Biochemist: A lone tyrosine sits among the many nonpolar side chains of this site, on a LysR substrate-binding domain-containing protein from Gammaproteobacteria. The binder is a 70-residue minibinder.

The target sequence is LLHLKIILLKKPLRTALCNKATEPLIFLLPRNHPLAKYDRIPVKALHGIDFIIPAAEQSNTLHNTILEFTKTHGIDLNIVQKADSILLNINSIGSGLGCTILPAYVAPLGVSNTVVRPLDVELPSLDLFVSYRKNTESVGVKRFIDQLNKVFHLDKNLD

The starting binder is MSLAEKLGKRIMRSGSLRVLVRGLVVYIQLVNESPNPEAIKEGFKKAFEKEKDYIKDEEMREIFKDILNQ

How do they meet?

Structural biologist: Every structure and outcome here is computed, not measured. The binder's second helix lies across that tyrosine, target Tyr105, and reaches target Phe144. Its first helix touches target Leu87 and Leu109, and its fourth runs along target Gly140 to Gln147. Each variant is built on the incumbent, the best design so far, and compared with it.

Biochemist: Does R10K leave the target bound more firmly than the starting design does?

Structural biologist: No, about as firmly, by prediction. Lysine in the first helix keeps the arginine's hydrogen bond to the backbone of target Gly110 but stops touching Val111. Either long, positive donor seems adequate, and Arg10 stays.

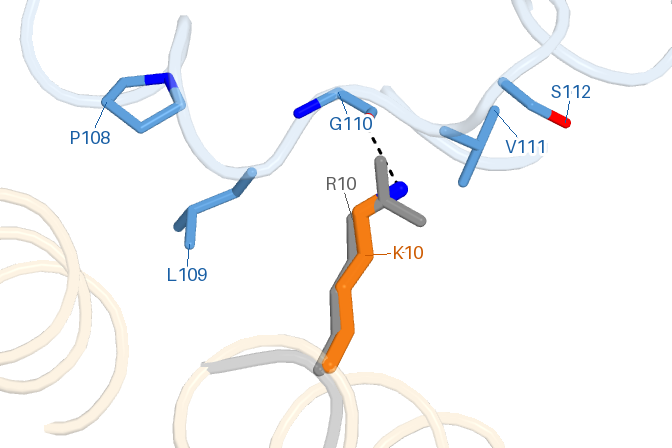
R10K beside target Gly110 and Val111, with the old side chain gray, the new one orange and target residues blue. Throughout, dashed lines are the polar contacts of just the one model drawn; the text counts only contacts that most of the models share.

Biochemist: Would ordering G23D+E33R give me a better binder?

Structural biologist: No, a worse one is predicted. In the second helix, Gly23 grazes target Leu109 and Glu33 rests against target Gln58, but the variant cannot be placed reliably. Aspartate near a leucine could be costly, as could the charge reversal; I cannot separate them.

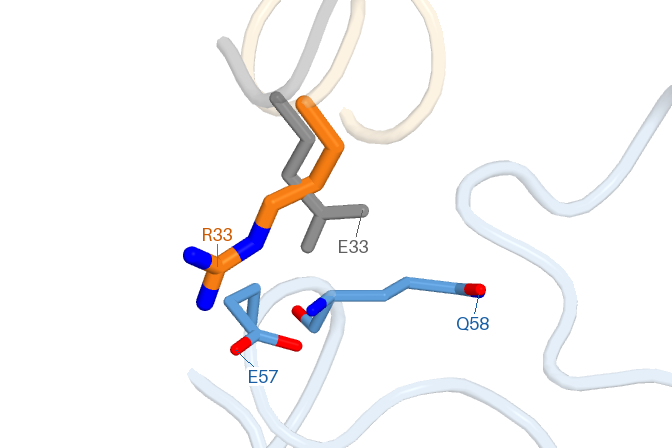
E33R with target Glu57 and Gln58.

Biochemist: Which direction does binding move with L24R?

Structural biologist: Sharply downward, in the prediction. Binder Leu24, in the second helix, lies against target Phe144, and with arginine no dependable arrangement emerges. A charge probably fits poorly into this nonpolar contact.

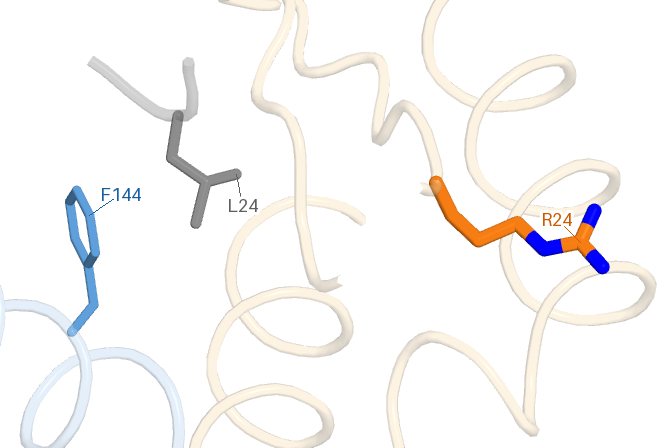
L24R near target Phe144, with the variant laid onto the earlier design's pose.

Biochemist: Explain briefly how I11F+L24F changes binding.

Structural biologist: It erodes predicted binding. Binder Ile11, in the first helix, rests on target Leu109, whereas phenylalanine there only brushes Tyr105. Binder Phe24 still meets target Phe144, but binder Leu7 loses target Leu87. The larger rings may shift the fit, though either could be responsible.

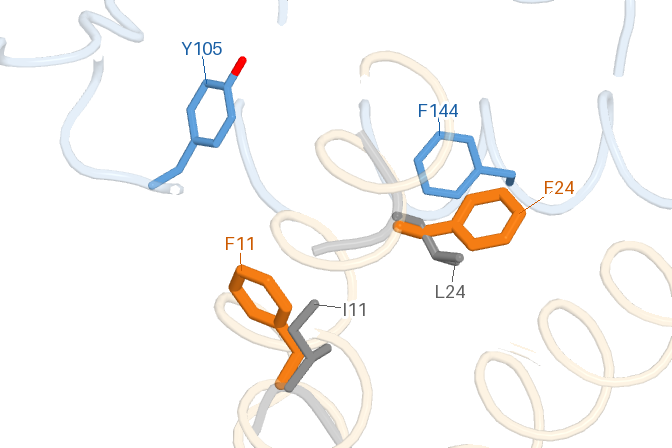
I11F+L24F with target Tyr105 and Phe144, the old binder laid onto the new pose.

Biochemist: Does the E33H variant bind less well than the incumbent?

Structural biologist: No, it is expected to bind about as well. Histidine leans on target Gln58 as glutamate does, so the negative charge looks dispensable. The starting design remains the incumbent.

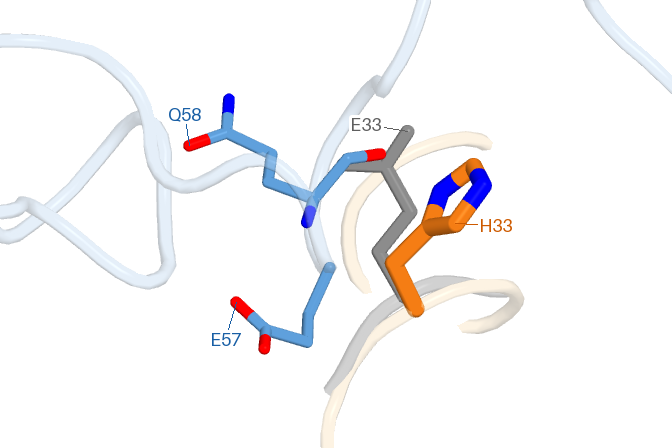
E33H beside target Glu57 and Gln58.

Biochemist: I'm curious whether N32Q+E33Q holds the target more firmly.

Structural biologist: Yes, more firmly in the model, and it becomes the incumbent. Binder Asn32, late in the second helix, hydrogen-bonds to the backbone of target Ile7. The longer glutamine bonds to the backbone of Ile6 instead and lies against Lys5, while binder Gln33 keeps target Gln58. The extra reach may suit this target strand, but neither substitution is isolated.

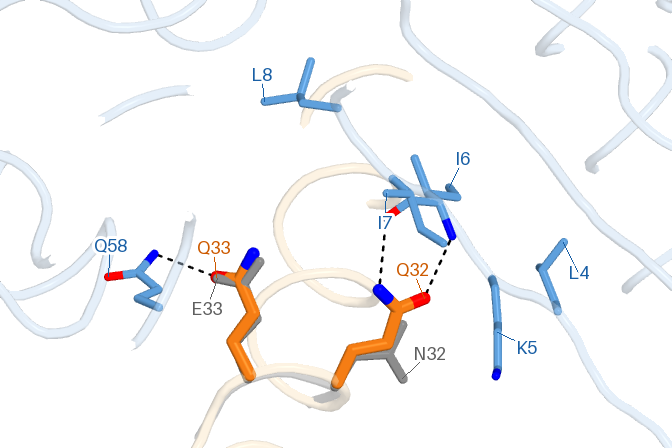
N32Q+E33Q with target Leu4 through Leu8 and Gln58.

Biochemist: Would R22K give me a better binder than I have now?

Structural biologist: Yes, a better one is predicted, so Lys22 carries forward. Arginine at this second-helix position touches target Tyr105 and Phe152. Lysine keeps both and adds target Val151, which binder Arg18 now reaches too. Its slimmer chain plausibly settles more easily among these rings while retaining the charge.

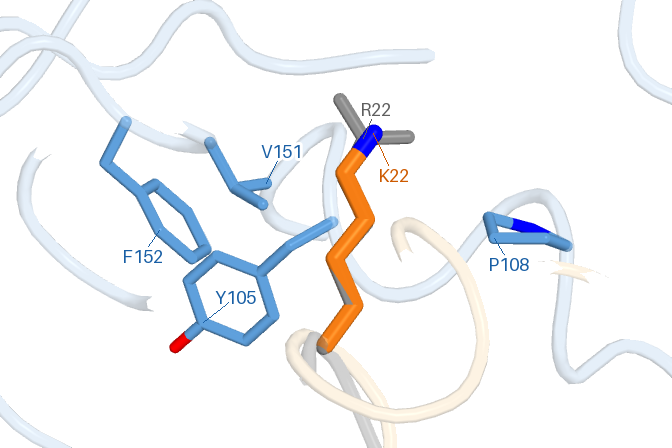
R22K among target Tyr105, Pro108, Val151 and Phe152.

Biochemist: Which way does binding move with L24Y?

Structural biologist: Steeply downward, as computed. Tyrosine keeps leucine's contact with target Phe144 and adds Leu1, but binder Arg18 loses target Val151 and binder Asp66 no longer rests on target Gly140. Together with the arginine result, this suggests that the spot tolerates extra size or polarity poorly.

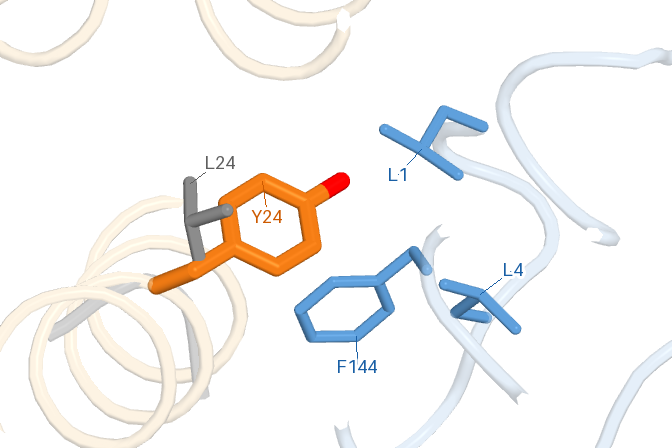
L24Y with target Leu1, Leu4 and Phe144.

Biochemist: How does V21H change binding?

Structural biologist: It erodes predicted binding severely. Binder Val21, in the second helix, nestles against target Gln147, Leu148 and Val151. Histidine makes a hydrogen bond to Gln147 but gives up Leu148. The polar bond apparently cannot repay the loss of a snug hydrophobic fit.

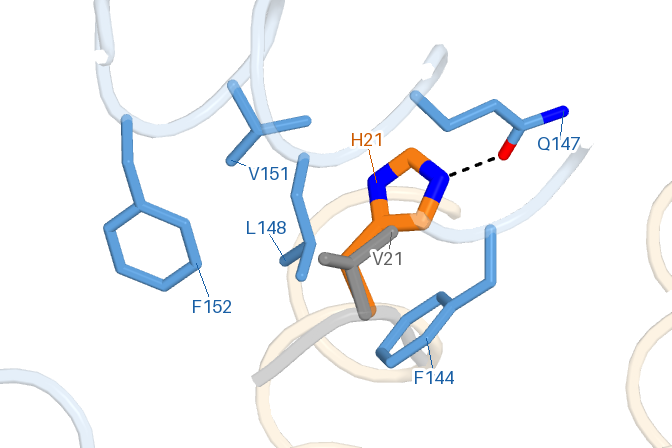
V21H facing target Gln147, Leu148 and Val151.

Biochemist: Does V21A+E59L bind less well than the incumbent?

Structural biologist: Yes, far less well by prediction. Of valine's target partners, alanine keeps only Val151. In the fourth helix, binder Leu59 still touches target Arg143 but lacks glutamate's complementary charge. Either could hurt, although both replacements of Val21 lose its contact with target Leu148.

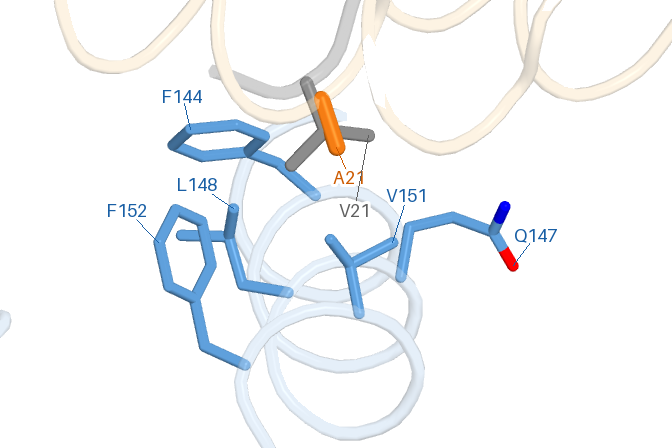
V21A facing target Gln147, Leu148 and Val151.

Biochemist: I'd like your view on whether Y27V grips the target more firmly.

Structural biologist: No, the modelled grip is much the same. Binder Tyr27, in the second helix, touches target Leu1, while valine finds no lasting partner. That contact with the chain's end seems to matter little. Tyr27 stays.

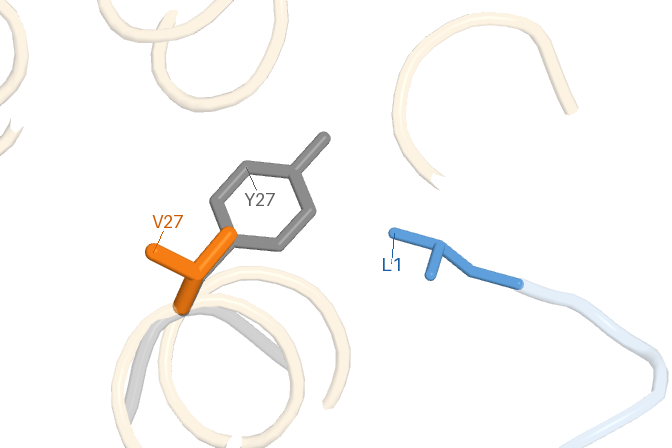
Y27V near target Leu1.

Biochemist: Would ordering G8A+D66E give me a better binder?

Structural biologist: Yes, the prediction is better, and both enter the incumbent. In the fourth helix, Glu66 keeps aspartate's hydrogen bond to the backbone of target Gly140 and reaches Ser138 as well. Binder Glu59 also forms a salt bridge with target Arg143. Neither glycine nor alanine at binder position 8 steadily touches the target, but alanine may stabilize the first helix, so the credit is unresolved.

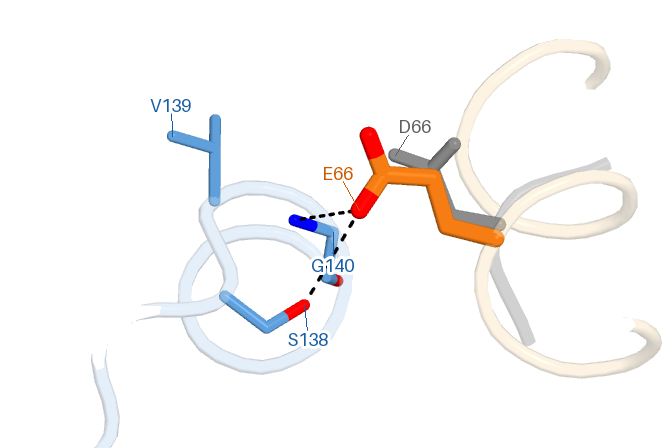
D66E with target Ser138, Val139 and Gly140.

Biochemist: Which direction does binding take with I11A+L17N?

Structural biologist: Upward, in the model, making this the incumbent. Binder Ala11 only skims target Leu109, where isoleucine sits firmly, and binder Asn17, in the second helix, drops leucine's faint touch on target Gln147. Meanwhile binder Leu7 gains target Leu109 and binder Arg10 settles against target Gly110. Less bulk might let the first helix seat better, but the substituted residues' own contacts do not explain the gain.

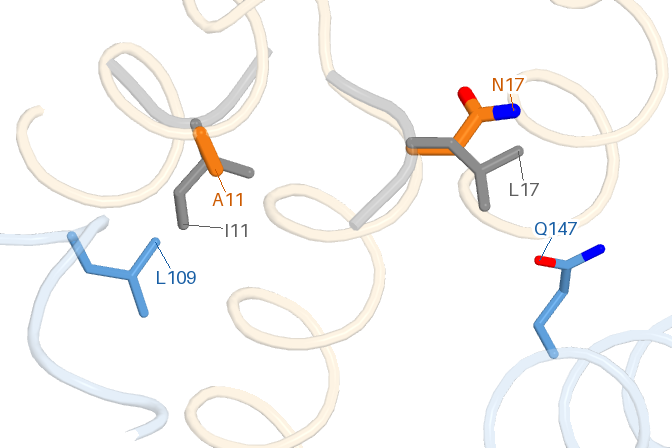
I11A+L17N with target Leu109 and Gln147.

Biochemist: What does Q33E+R61K do to binding?

Structural biologist: It weakens predicted binding. Binder Gln33 now scarcely meets target Gln58, while glutamate lies against it and forms a hydrogen bond. Binder position 61, in the fourth helix, has no persistent target contact as arginine or lysine. These contacts leave the decline unexplained.

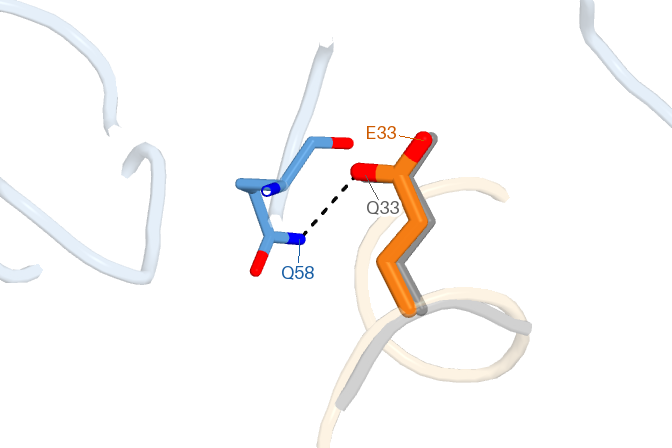
Q33E beside target Gln58.

Biochemist: Does the K22W variant bind less well than the incumbent?

Structural biologist: Yes, less well is the prediction. Tryptophan keeps lysine's contacts with target Tyr105, Val151 and Phe152 and adds Leu128. Yet binder Glu59 loses its salt bridge to target Arg143, and binder Glu66 swaps its bond to target Ser138 for a salt bridge to Arg143. The bulky ring may shift the binder, or the positive charge may be missed.

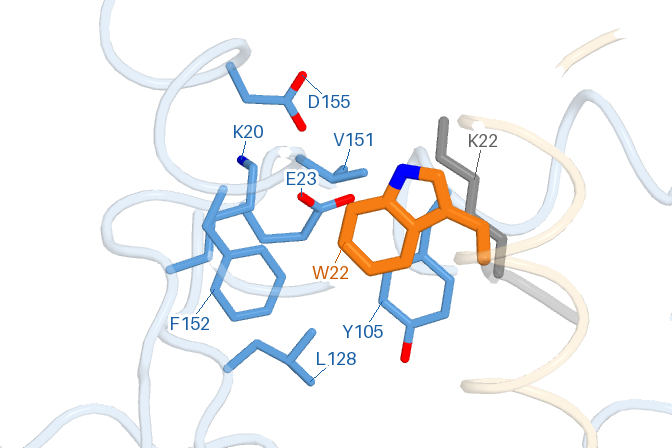
K22W among target Tyr105, Leu128, Val151 and Phe152.

Biochemist: I wonder whether Q32Y+Q70Y leaves the target more firmly bound.

Structural biologist: No, about equally so, as computed, and the incumbent stands. Binder Tyr32 stays against target Lys5 but loses glutamine's backbone hydrogen bond, which in the incumbent goes to target Leu4. At the binder's tail, Tyr70 turns glancing contacts with target Leu1 and Val141 into close ones and bonds to Glu137. The gain and loss may cancel.

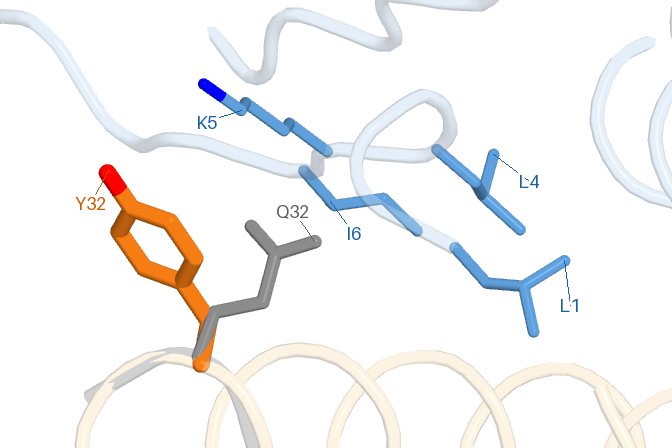
Q32Y with target Leu1, Leu4, Lys5 and Ile6.

Biochemist: Would L3F+L24V give me a better binder than I have now?

Structural biologist: No, a far worse one is predicted. In the first helix, Phe3 keeps leucine's contacts with target Leu87 and Asn91 and adds Ile90 and Val111, but binder Leu7 loses target Leu87. Binder Val24 still touches target Phe144, though it is shorter and less suited to a helix. I suspect position 24, given its history, but Phe3 could contribute.

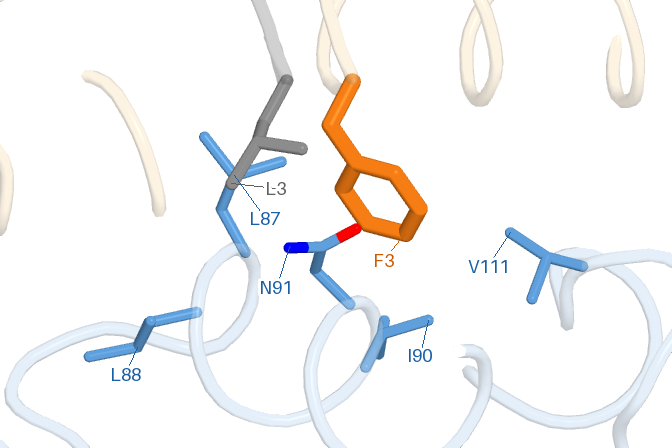
L3F among target Leu87, Ile90, Asn91 and Val111.

Biochemist: Which design comes out best overall?

Structural biologist: The one carrying G8A+I11A+L17N+R22K+N32Q+E33Q+D66E. It is predicted to bind far better than the start, with a confidently modelled interface.

Its sequence is MSLAEKLAKRAMRSGSNRVLVKGLVVYIQLVQQSPNPEAIKEGFKKAFEKEKDYIKDEEMREIFKEILNQ

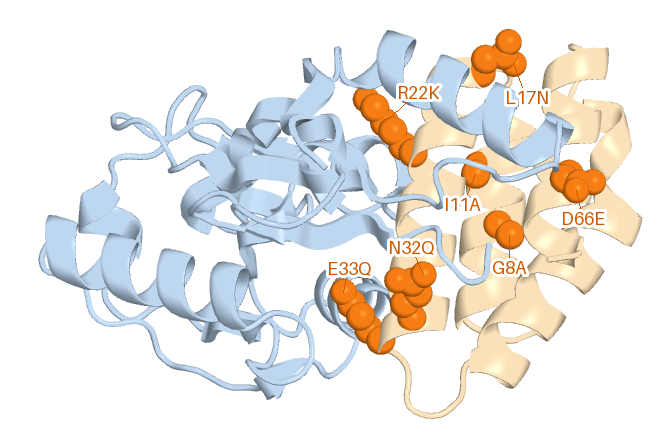
The whole final complex, with the target pale blue, the binder pale orange and the side chains that differ from the start as orange spheres.

Biochemist: So what does this target want from a binder?

Structural biologist: The predictions favor an aliphatic core on the binder's second helix, with Val21 against target Leu148 and Val151, and Leu24 against target Phe144. Every variant altering either position fares worse. Binder Val25, Val26, Ile28, Ile63 and Ile67 extend that nonpolar surface, and Gln29 hydrogen-bonds to target Tyr105, though none of these is varied. At binder position 22, lysine is preferred to arginine or tryptophan.

Around the core, the best design uses long polar side chains: binder Arg10 and Gln32 bond to the target backbone, Glu59 pairs with target Arg143, and Glu66 reaches target Ser138. Binder Leu3 and Leu7 cover target Leu87, beside a small residue at position 11. Support for Ala11, Gln32 and Glu66 comes only from paired substitutions, while binder positions 10, 27 and 33 each tolerate an alternative.

The predictions argue against charge or polar rings at binder position 24, histidine at 21 and, less certainly, shrinking either. They also warn against adding bulk merely to touch more of the target, since Tyr24 and Trp22 both gain contacts while predicted binding falls.